Engineer: A phenylalanine on one helix is the only aromatic residue in this site on a histidine kinase from a Verrucomicrobiota bacterium. The binder is a nanobody, and numbering is sequential along each chain.

The target sequence is MQKKVLIVEDNPELSELLRLNFEEAGFSTGTASNGRDALTQARAFSPDLVLLDLMLPELDGFAVCEILRGDPAMAGVRIVMLTGVSGQLTRYAGLESGADDYVTKPINPELLVAKVRKLLCRSPEGERFISSK

The starting nanobody is QVQLVESGGGSVQAGGSLRLSCAASGSTFSFNTMGWYRQAPGKQRELVAAIRINGAALYADFVKGRFTISRDNAKNTVYLQMNSLKPEDTAVYYCKAIYIPRGGGGEYYEYWGQGTQVTVSS

Co-folded model of the target and the binder:
Amino acid sequence: MQKKVLIVEDNPELSELLRLNFEEAGFSTGTASNGRDALTQARAFSPDLVLLDLMLPELDGFAVCEILRGDPAMAGVRIVMLTGVSGQLTRYAGLESGADDYVTKPINPELLVAKVRKLLCRSPEGERFISSK
Amino acid sequence: QVQLVESGGGSVQAGGSLRLSCAASGSTFSFNTMGWYRQAPGKQRELVAAIRINGAALYADFVKGRFTISRDNAKNTVYLQMNSLKPEDTAVYYCKAIYIPRGGGGEYYEYWGQGTQVTVSS
């Protein structure tokens, strides 16, 4: 069954780059450019994984992650945060929000695809906090 | 009823500092995130900074280390310390708070302040 990835990113160039790379890798993709649309699309698209930019217009990425985690219909969804260069505090915040991992910008699409494949081969109850470093 | 009241705005010369405060009243609960947005005339409202109840914060790229967000959970208050202010920081600054009820099935509530003007003259 083809895995589904929702890309939540307000930068249209990065969103399109990710979409193309994930579709070429065999994923079905959806997109959202703000936090409210992300919530709507997550429920309509029913993704296996959400790539979630923390810096979103309207509704911040921490809030989006927590809202999704509070929705029982989204219990199995994996969440990977996309973040700017930041220290341990942002990583800690991702773990506290229930995100499965995070990736610092600038993004290497091939490495991100590989990370997503690895996460989607695991049970949601497995490793919840994975350091990329 | 939940109300967010901003204070601390005003006029300052470039290079100056201001500290914004936003106190929430009418709430019997803590907010999952609190933050600051800004809107200059003719521009879209943009996120400046947000902070979780555990103190983890995020900042827009344009902040470049000049602003610091903090919160006092006991007072339901969020602060924005703005240093090295530039004329392009001139905007109305809005406080925002988000409540996500436990067991709410993905429900959430947004609350906005009325805004406080920040003006930075060159």
């Amino acid at each position: 069954m083809q895995k589904k990835v929702l890309i939540v990113e307000d930068n249209p160039e990065l969103s399109e780059l990710l979409r193309l790379n994930f579709e070429e890798a065999g994923f079905s993709t959806g997109t959202a450019s703000n936090g409210r649309d992300a919530l709507t699309q997550a429920r309509a698209f029913s993704p296996d994984l959400v790539l979630l930019d923390l810096m979103l217009p309207e509704l911040d990425g921490f809030a989006v992650c927590e809202i999704l985690r509070g929705d029982p219909a989204m219990a199995g969804v994996r969440i990977v945060m996309l973040t700017g260069v930041s220290g341990q505090l942002t990583r800690y915040a991702g773990l506290e929000s229930g995100a499965d991992d995070y990736v610092t910008k600038p993004i290497n699409p091939e490495l991100l695809v590989a990370k997503v494949r690895k996460l989607l081969c695991r049970s949601p109850e497995g490793e919840r906090f994975i350091s990329s470093k | 009823q939940v109300q967010l009241v901003e204070s601390g705005g005003g006029s300052v010369q470039a290079g100056g500092s201001l500290r914004l405060s936003c106190a929430a009243s009418g709430s019997t609960f803590s907010f999952n995130t609190m933050g600051w947005y800004r809107q200059a005339p003719g521009k879209q409202r943009e996120l400046v900074a947000a902070i979780r109840i555990n103190g983890a914060a995020l900042y827009a790229d344009f902040v470049k280390g000049r602003f610091t967000i903090s919160r006092d959970n006991a007072k339901n208050t969020v602060y924005l310390q703005m240093n090295s202010l530039k004329p392009e920081d001139t905007a109305v600054y809005y406080c925002k708070a988000i409540y996500i009820p436990r067991g709410g099935g993905g429900e959430y509530y947004e609350y906005w302040g009325q805004g406080t003007q920040v003006t930075v003259s060159s």

Analyst: That is the target's Phe62, which the nanobody's CDR2 covers. All structures and outcomes here are computational predictions, and no effect on binding has been measured experimentally.

Engineer: What comes of the first trial, Leu58→Ala in CDR2 with Gly106→Leu in CDR3?

Analyst: The modelled interface improves, and both mutations enter the running best. Gly106 made backbone hydrogen bonds to the target's Arg43 and Gly70; leucine instead lies against Leu39, Arg43, Ile67 and Asp71, plausibly burying nonpolar surface. Ala58 keeps target Leu54 and Phe62 but releases Met55. The binder's Tyr108 gains a hydrogen bond to target Arg36. Neither mutation can take sole credit.

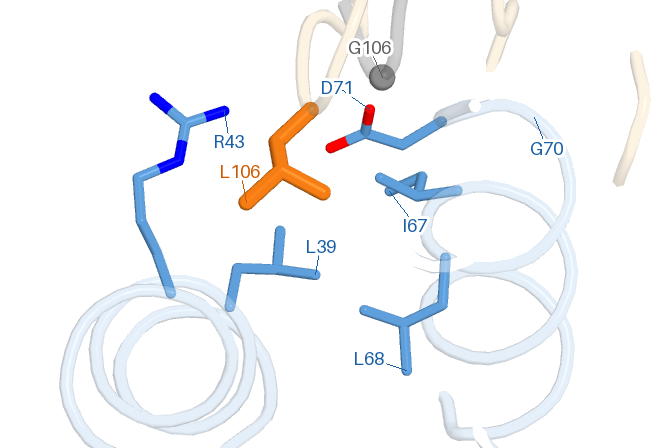
Gly106→Leu, old side chain gray and new orange, with target Leu39, Arg43, Ile67 and Asp71 in blue. Here and below, any dashes link polar atoms that lie close in one sampled model; a bond that most other predictions lack is treated as absent in the text.

Engineer: And Ile98→Val with Gly104→His, both in CDR3?

Analyst: This pair is superior by the score and carries forward. Valine keeps target Leu59 and gives up Ala63, which the binder's Ile100 now reaches, while binder Thr33 settles against target Asp60. Perhaps the shorter side chain lets its neighbours approach. His104, like glycine, only grazes target Gly70.

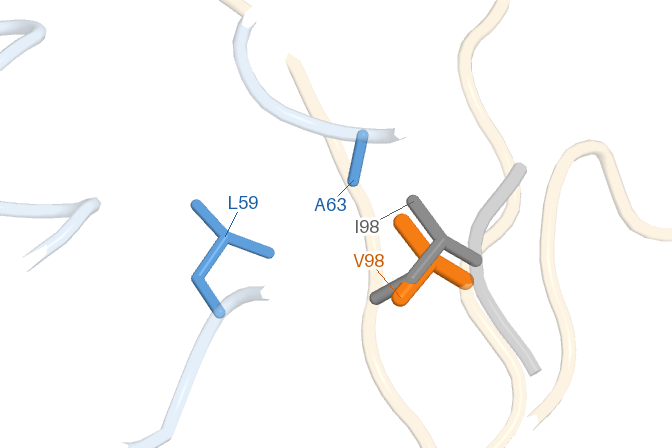
Ile98→Val beside target Leu59 and Ala63.

Engineer: The binder's Lys96, in CDR3, sits near the target's likewise positive Arg36. What about Lys96→His?

Analyst: The modelled interface deteriorates, so lysine stays. It hydrogen-bonds to the backbone of target Glu58, whereas histidine merely brushes Glu58 and Asp60. The packing just gained by Thr33 and Ile100 goes too. Lysine's bond apparently outweighs any repulsion.

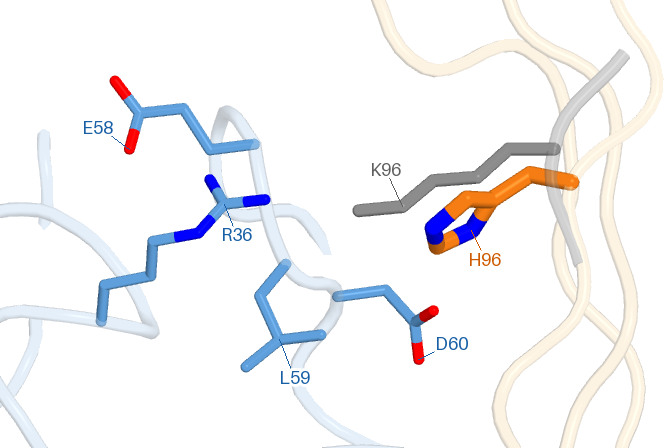
Lys96→His with target Arg36, Glu58 and Asp60.

Engineer: What does Ala50→Gly do in CDR2?

Analyst: It is inferior by the score and is dropped. Alanine's methyl rests on target Asp60, and glycine hardly reaches it. Binder Thr33 loses its hydrogen bond and packing there, and Val98 leaves target Leu59, suggesting that the methyl supports the surrounding fit.

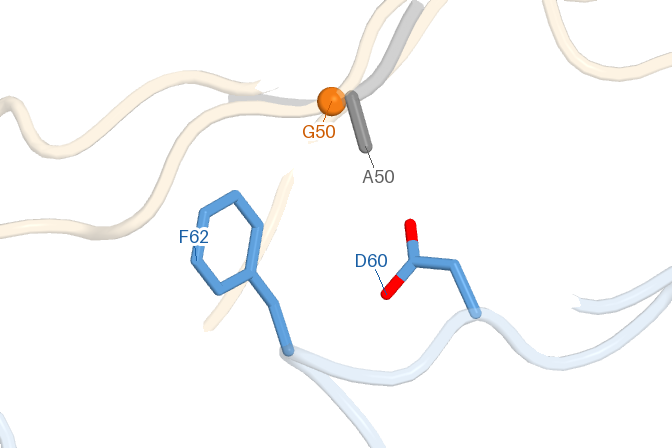
Ala50→Gly near target Asp60 and Phe62.

Engineer: And Tyr108→Phe in CDR3?

Analyst: The score is essentially unchanged, and the running best keeps tyrosine. Phenylalanine still covers the target's Leu39, Leu59 and Ile67, and leans on Arg36 instead of hydrogen-bonding to it. The hydroxyl seems dispensable.

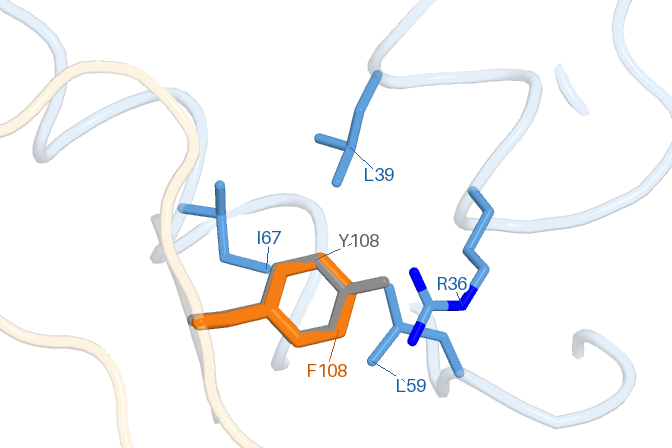
Tyr108→Phe among target Arg36, Leu39, Leu59 and Ile67.

Engineer: Suppose two starting residues return, with Val98→Ile and Leu106→Gly?

Analyst: The modelled interface deteriorates sharply, and neither is kept. Ile98 regains target Ala63, but glycine has just a backbone bond to Gly70 where leucine touched Leu39, Arg43, Ile67, Leu68 and Asp71. The pose shifts, and binder Thr33, Tyr37 and Ile100 lose packing. The missing leucine is a likely contributor, though it is not isolated.

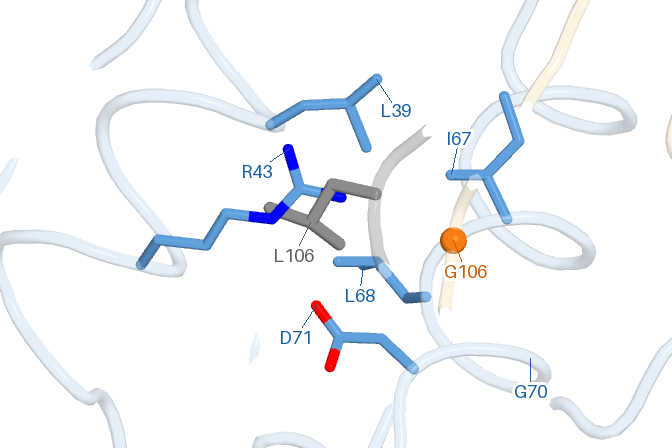
Leu106→Gly with target Leu39, Arg43, Ile67 and Gly70.

Engineer: How does Tyr108→Asn fare?

Analyst: It is far inferior by the score, so tyrosine remains. No reliable pose emerges, leaving no new contacts to read. Since phenylalanine is tolerated, I infer that a small polar amide cannot replace a ring over the target's greasy Leu39, Leu59 and Ile67.

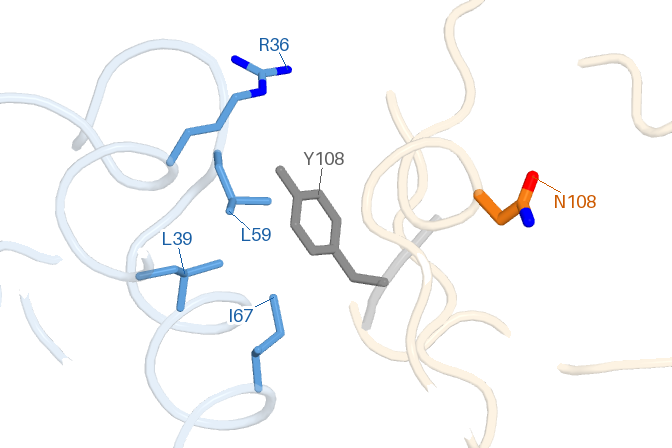
Tyr108→Asn, laid onto the earlier design's pose, with target Arg36, Leu39, Leu59 and Ile67.

Engineer: What about reversing a binder charge with Lys96→Glu, alongside Val98→Ile?

Analyst: The result is inferior by the score and is set aside. Glutamate loses the bond to target Glu58 and sits near the negative Asp60, trading one like-charge neighbour for another. Ile98 again reaches target Ala63, while hydrogen bonds from binder Thr33 and Tyr37 vanish. Either mutation may contribute.

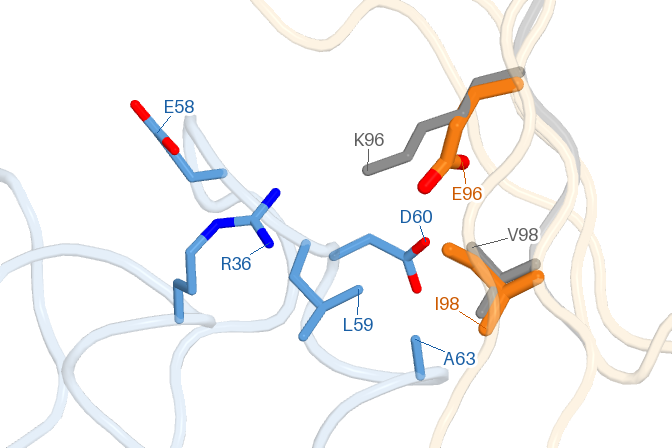
Val98→Ile and Lys96→Glu with target Arg36, Glu58, Leu59, Asp60 and Ala63.

Engineer: And Lys96→Trp with Tyr108→Met?

Analyst: The modelled interface deteriorates severely, and both are discarded. The nanobody has no dependable placement. The pair removes the lysine that bonds to target Glu58 and the ring over the hydrophobic patch, and their effects cannot be separated.

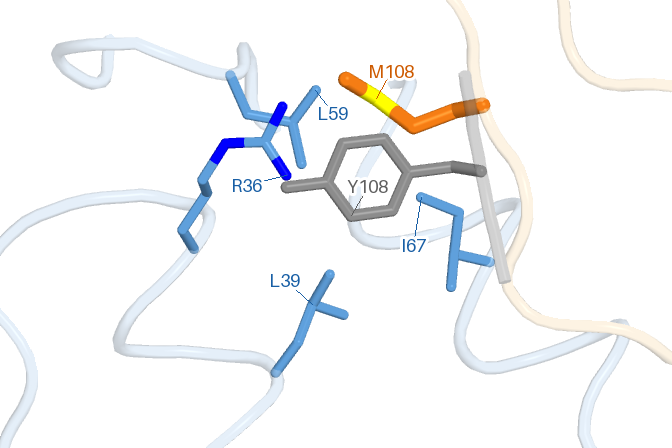
Tyr108→Met with target Arg36, Leu39, Leu59 and Ile67.

Engineer: What happens with Ala57→Arg in CDR2 and Ile100→Pro in CDR3?

Analyst: They are much inferior by the score, and the running best stands. Position 57 only skims the target either way. Proline keeps target Glu66 and Ile67 but loses Ala63, and binder Thr33 loses its hold on Asp60. Proline's restricted backbone might distort the loop, although arginine could share the blame.

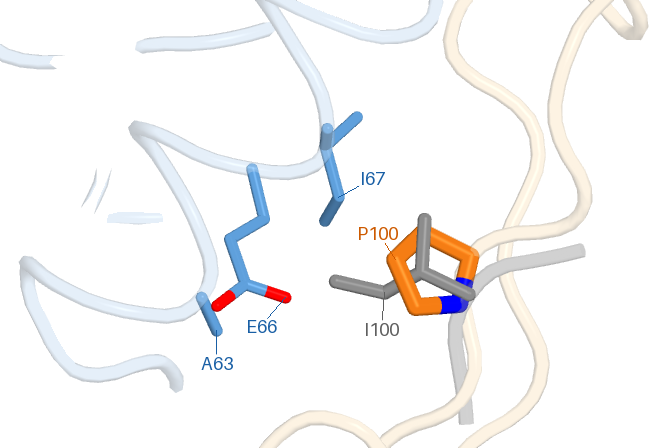
Ile100→Pro against target Ala63, Glu66 and Ile67.

Engineer: Next come Tyr59→Asp in CDR2 and Gly105→Asn in CDR3.

Analyst: The modelled interface deteriorates greatly, so neither stays. No trustworthy pose is found. Binder Tyr59 scarcely met target Met55, and Gly105 only skirted Ile67, Gly70 and Asp71, so the contacts do not explain the loss.

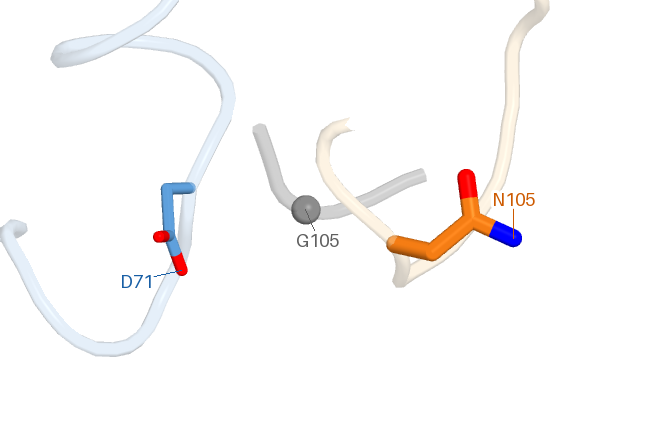
Gly105→Asn near target Asp71.

Engineer: What about serines in the binder, Ala58→Ser and Gly105→Ser?

Analyst: That pair is inferior by the score and is left behind. Ser105 adds hydrogen bonds to target Arg43 and Asp71, and Ser58 keeps alanine's contacts with Leu54 and Phe62. A hydroxyl may suit that nonpolar spot poorly, or the loop may need glycine's flexibility.

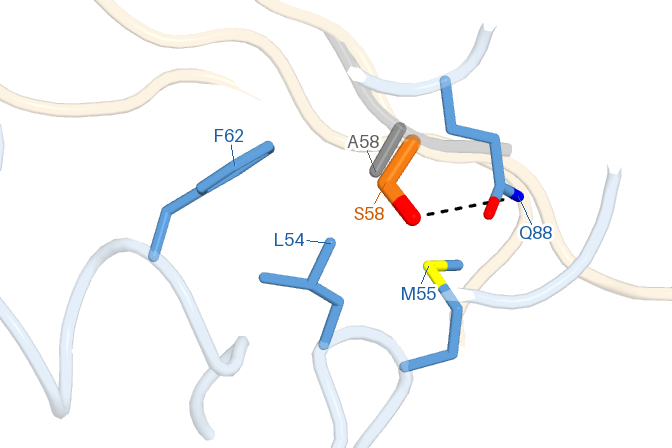
Ala58→Ser with target Leu54, Met55, Phe62 and Gln88.

Engineer: The binder's Arg52, in CDR2, forms a salt bridge with target Glu66. What does Arg52→His do?

Analyst: The modelled interface improves, and His52 joins the running best. Histidine still lies against target Phe62 and Ser97 and replaces the salt bridge with a hydrogen bond to Glu66, while binder Leu106 slips off Leu68. A compact ring may fit beside Phe62 better than a long, flexible chain.

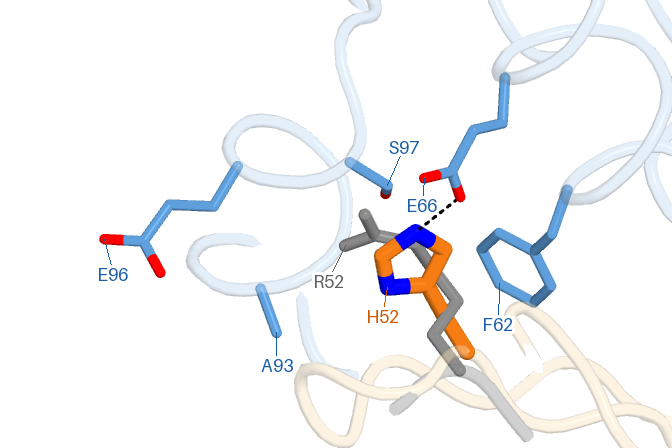
Arg52→His with target Phe62, Glu66 and Ser97.

Engineer: And Ala56→Ile in CDR2 with Lys96→Leu?

Analyst: They are inferior by the score, by a wide margin, and are not retained. Ile56 meets the same target Phe62 and Ala93 as alanine, and binder Leu106 regains Leu68. But Leu96 makes no lasting contact, and both position 96 and framework Tyr37 lose their bonds to the target's Glu58 backbone. This echoes Lys96→His, though isoleucine may also crowd the site.

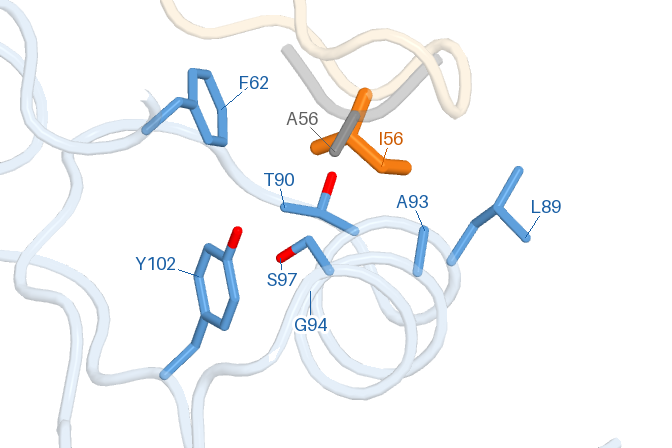
Ala56→Ile with target Phe62, Leu89 and Ala93.

Engineer: How about Ala58→Met with Tyr59→His in the binder?

Analyst: The modelled interface deteriorates, leaving the running best as it is. Ala58 by now touches target Leu54, Met55 and Phe62, and methionine adds Asp60. His59 stays peripheral, and binder Leu106 recovers target Leu68. The added contacts do not account for the decline.

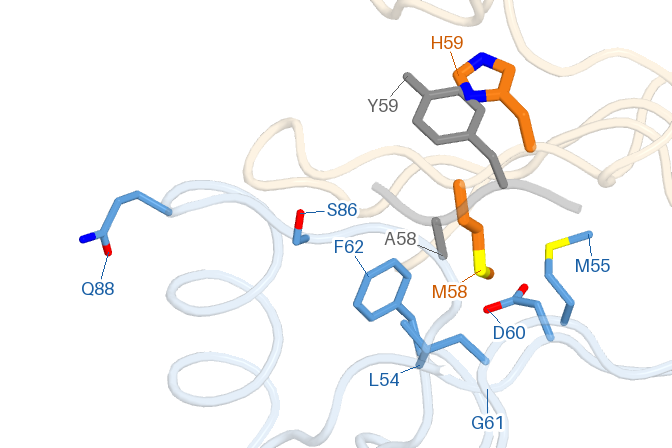
Ala58→Met and Tyr59→His with target Leu54, Met55, Asp60 and Phe62.

Engineer: And Ala58→Trp alone?

Analyst: It is far inferior by the score, so alanine stays. Tryptophan also extends to target Asp60, but binder Ala50 loses that residue and Thr33 loses Phe62 and Ala63. The bulky ring probably props the surfaces apart.

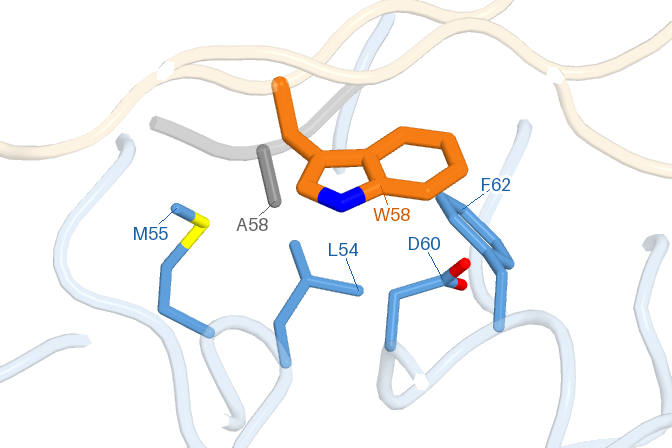
Ala58→Trp with target Leu54, Met55, Asp60 and Phe62.

Engineer: Which design comes out best overall?

Analyst: The one carrying Arg52→His, Leu58→Ala, Ile98→Val, Gly104→His and Gly106→Leu. It is far superior to the start by the score, with a confidently predicted interface.

Its sequence is QVQLVESGGGSVQAGGSLRLSCAASGSTFSFNTMGWYRQAPGKQRELVAAIHINGAAAYADFVKGRFTISRDNAKNTVYLQMNSLKPEDTAVYYCKAVYIPRGHGLEYYEYWGQGTQVTVSS

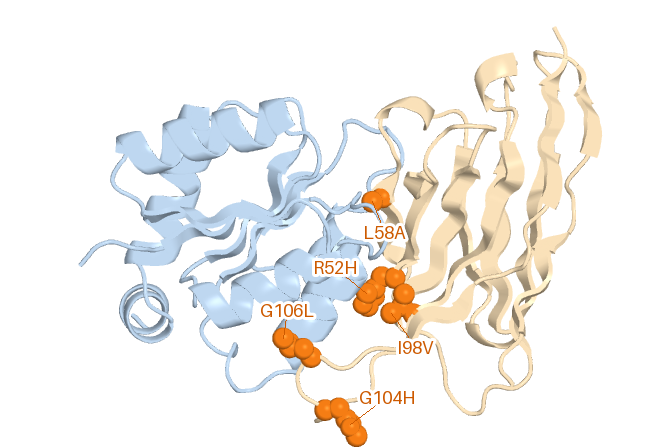
The whole final complex, target pale blue and binder pale orange, with side chains that differ from the start as orange spheres.

Engineer: So what does this target want from a binder?

Analyst: The predictions favor nonpolar cover from CDR3 over the target's Leu39, Leu59, Ala63 and Ile67: an aromatic ring at 108, Ile100, and probably Leu106 and Val98. Around target Phe62 and Asp60 they favor compact CDR2 residues, with alanine at 50 and 58 and histidine at 52 bonding to Glu66. Binder Lys96 and Tyr37 hold the target's Glu58 backbone, Thr33 bonds to Asp60, and Glu110 pairs with Arg36.

They disfavor bulk at binder position 58, glycine at 50, a small polar residue at 108, and every tested replacement of Lys96. Proline at 100 and changes at 59 or 105 are suspect, though seen only in pairs. Extra contacts or hydrogen bonds alone do not ensure better predicted binding.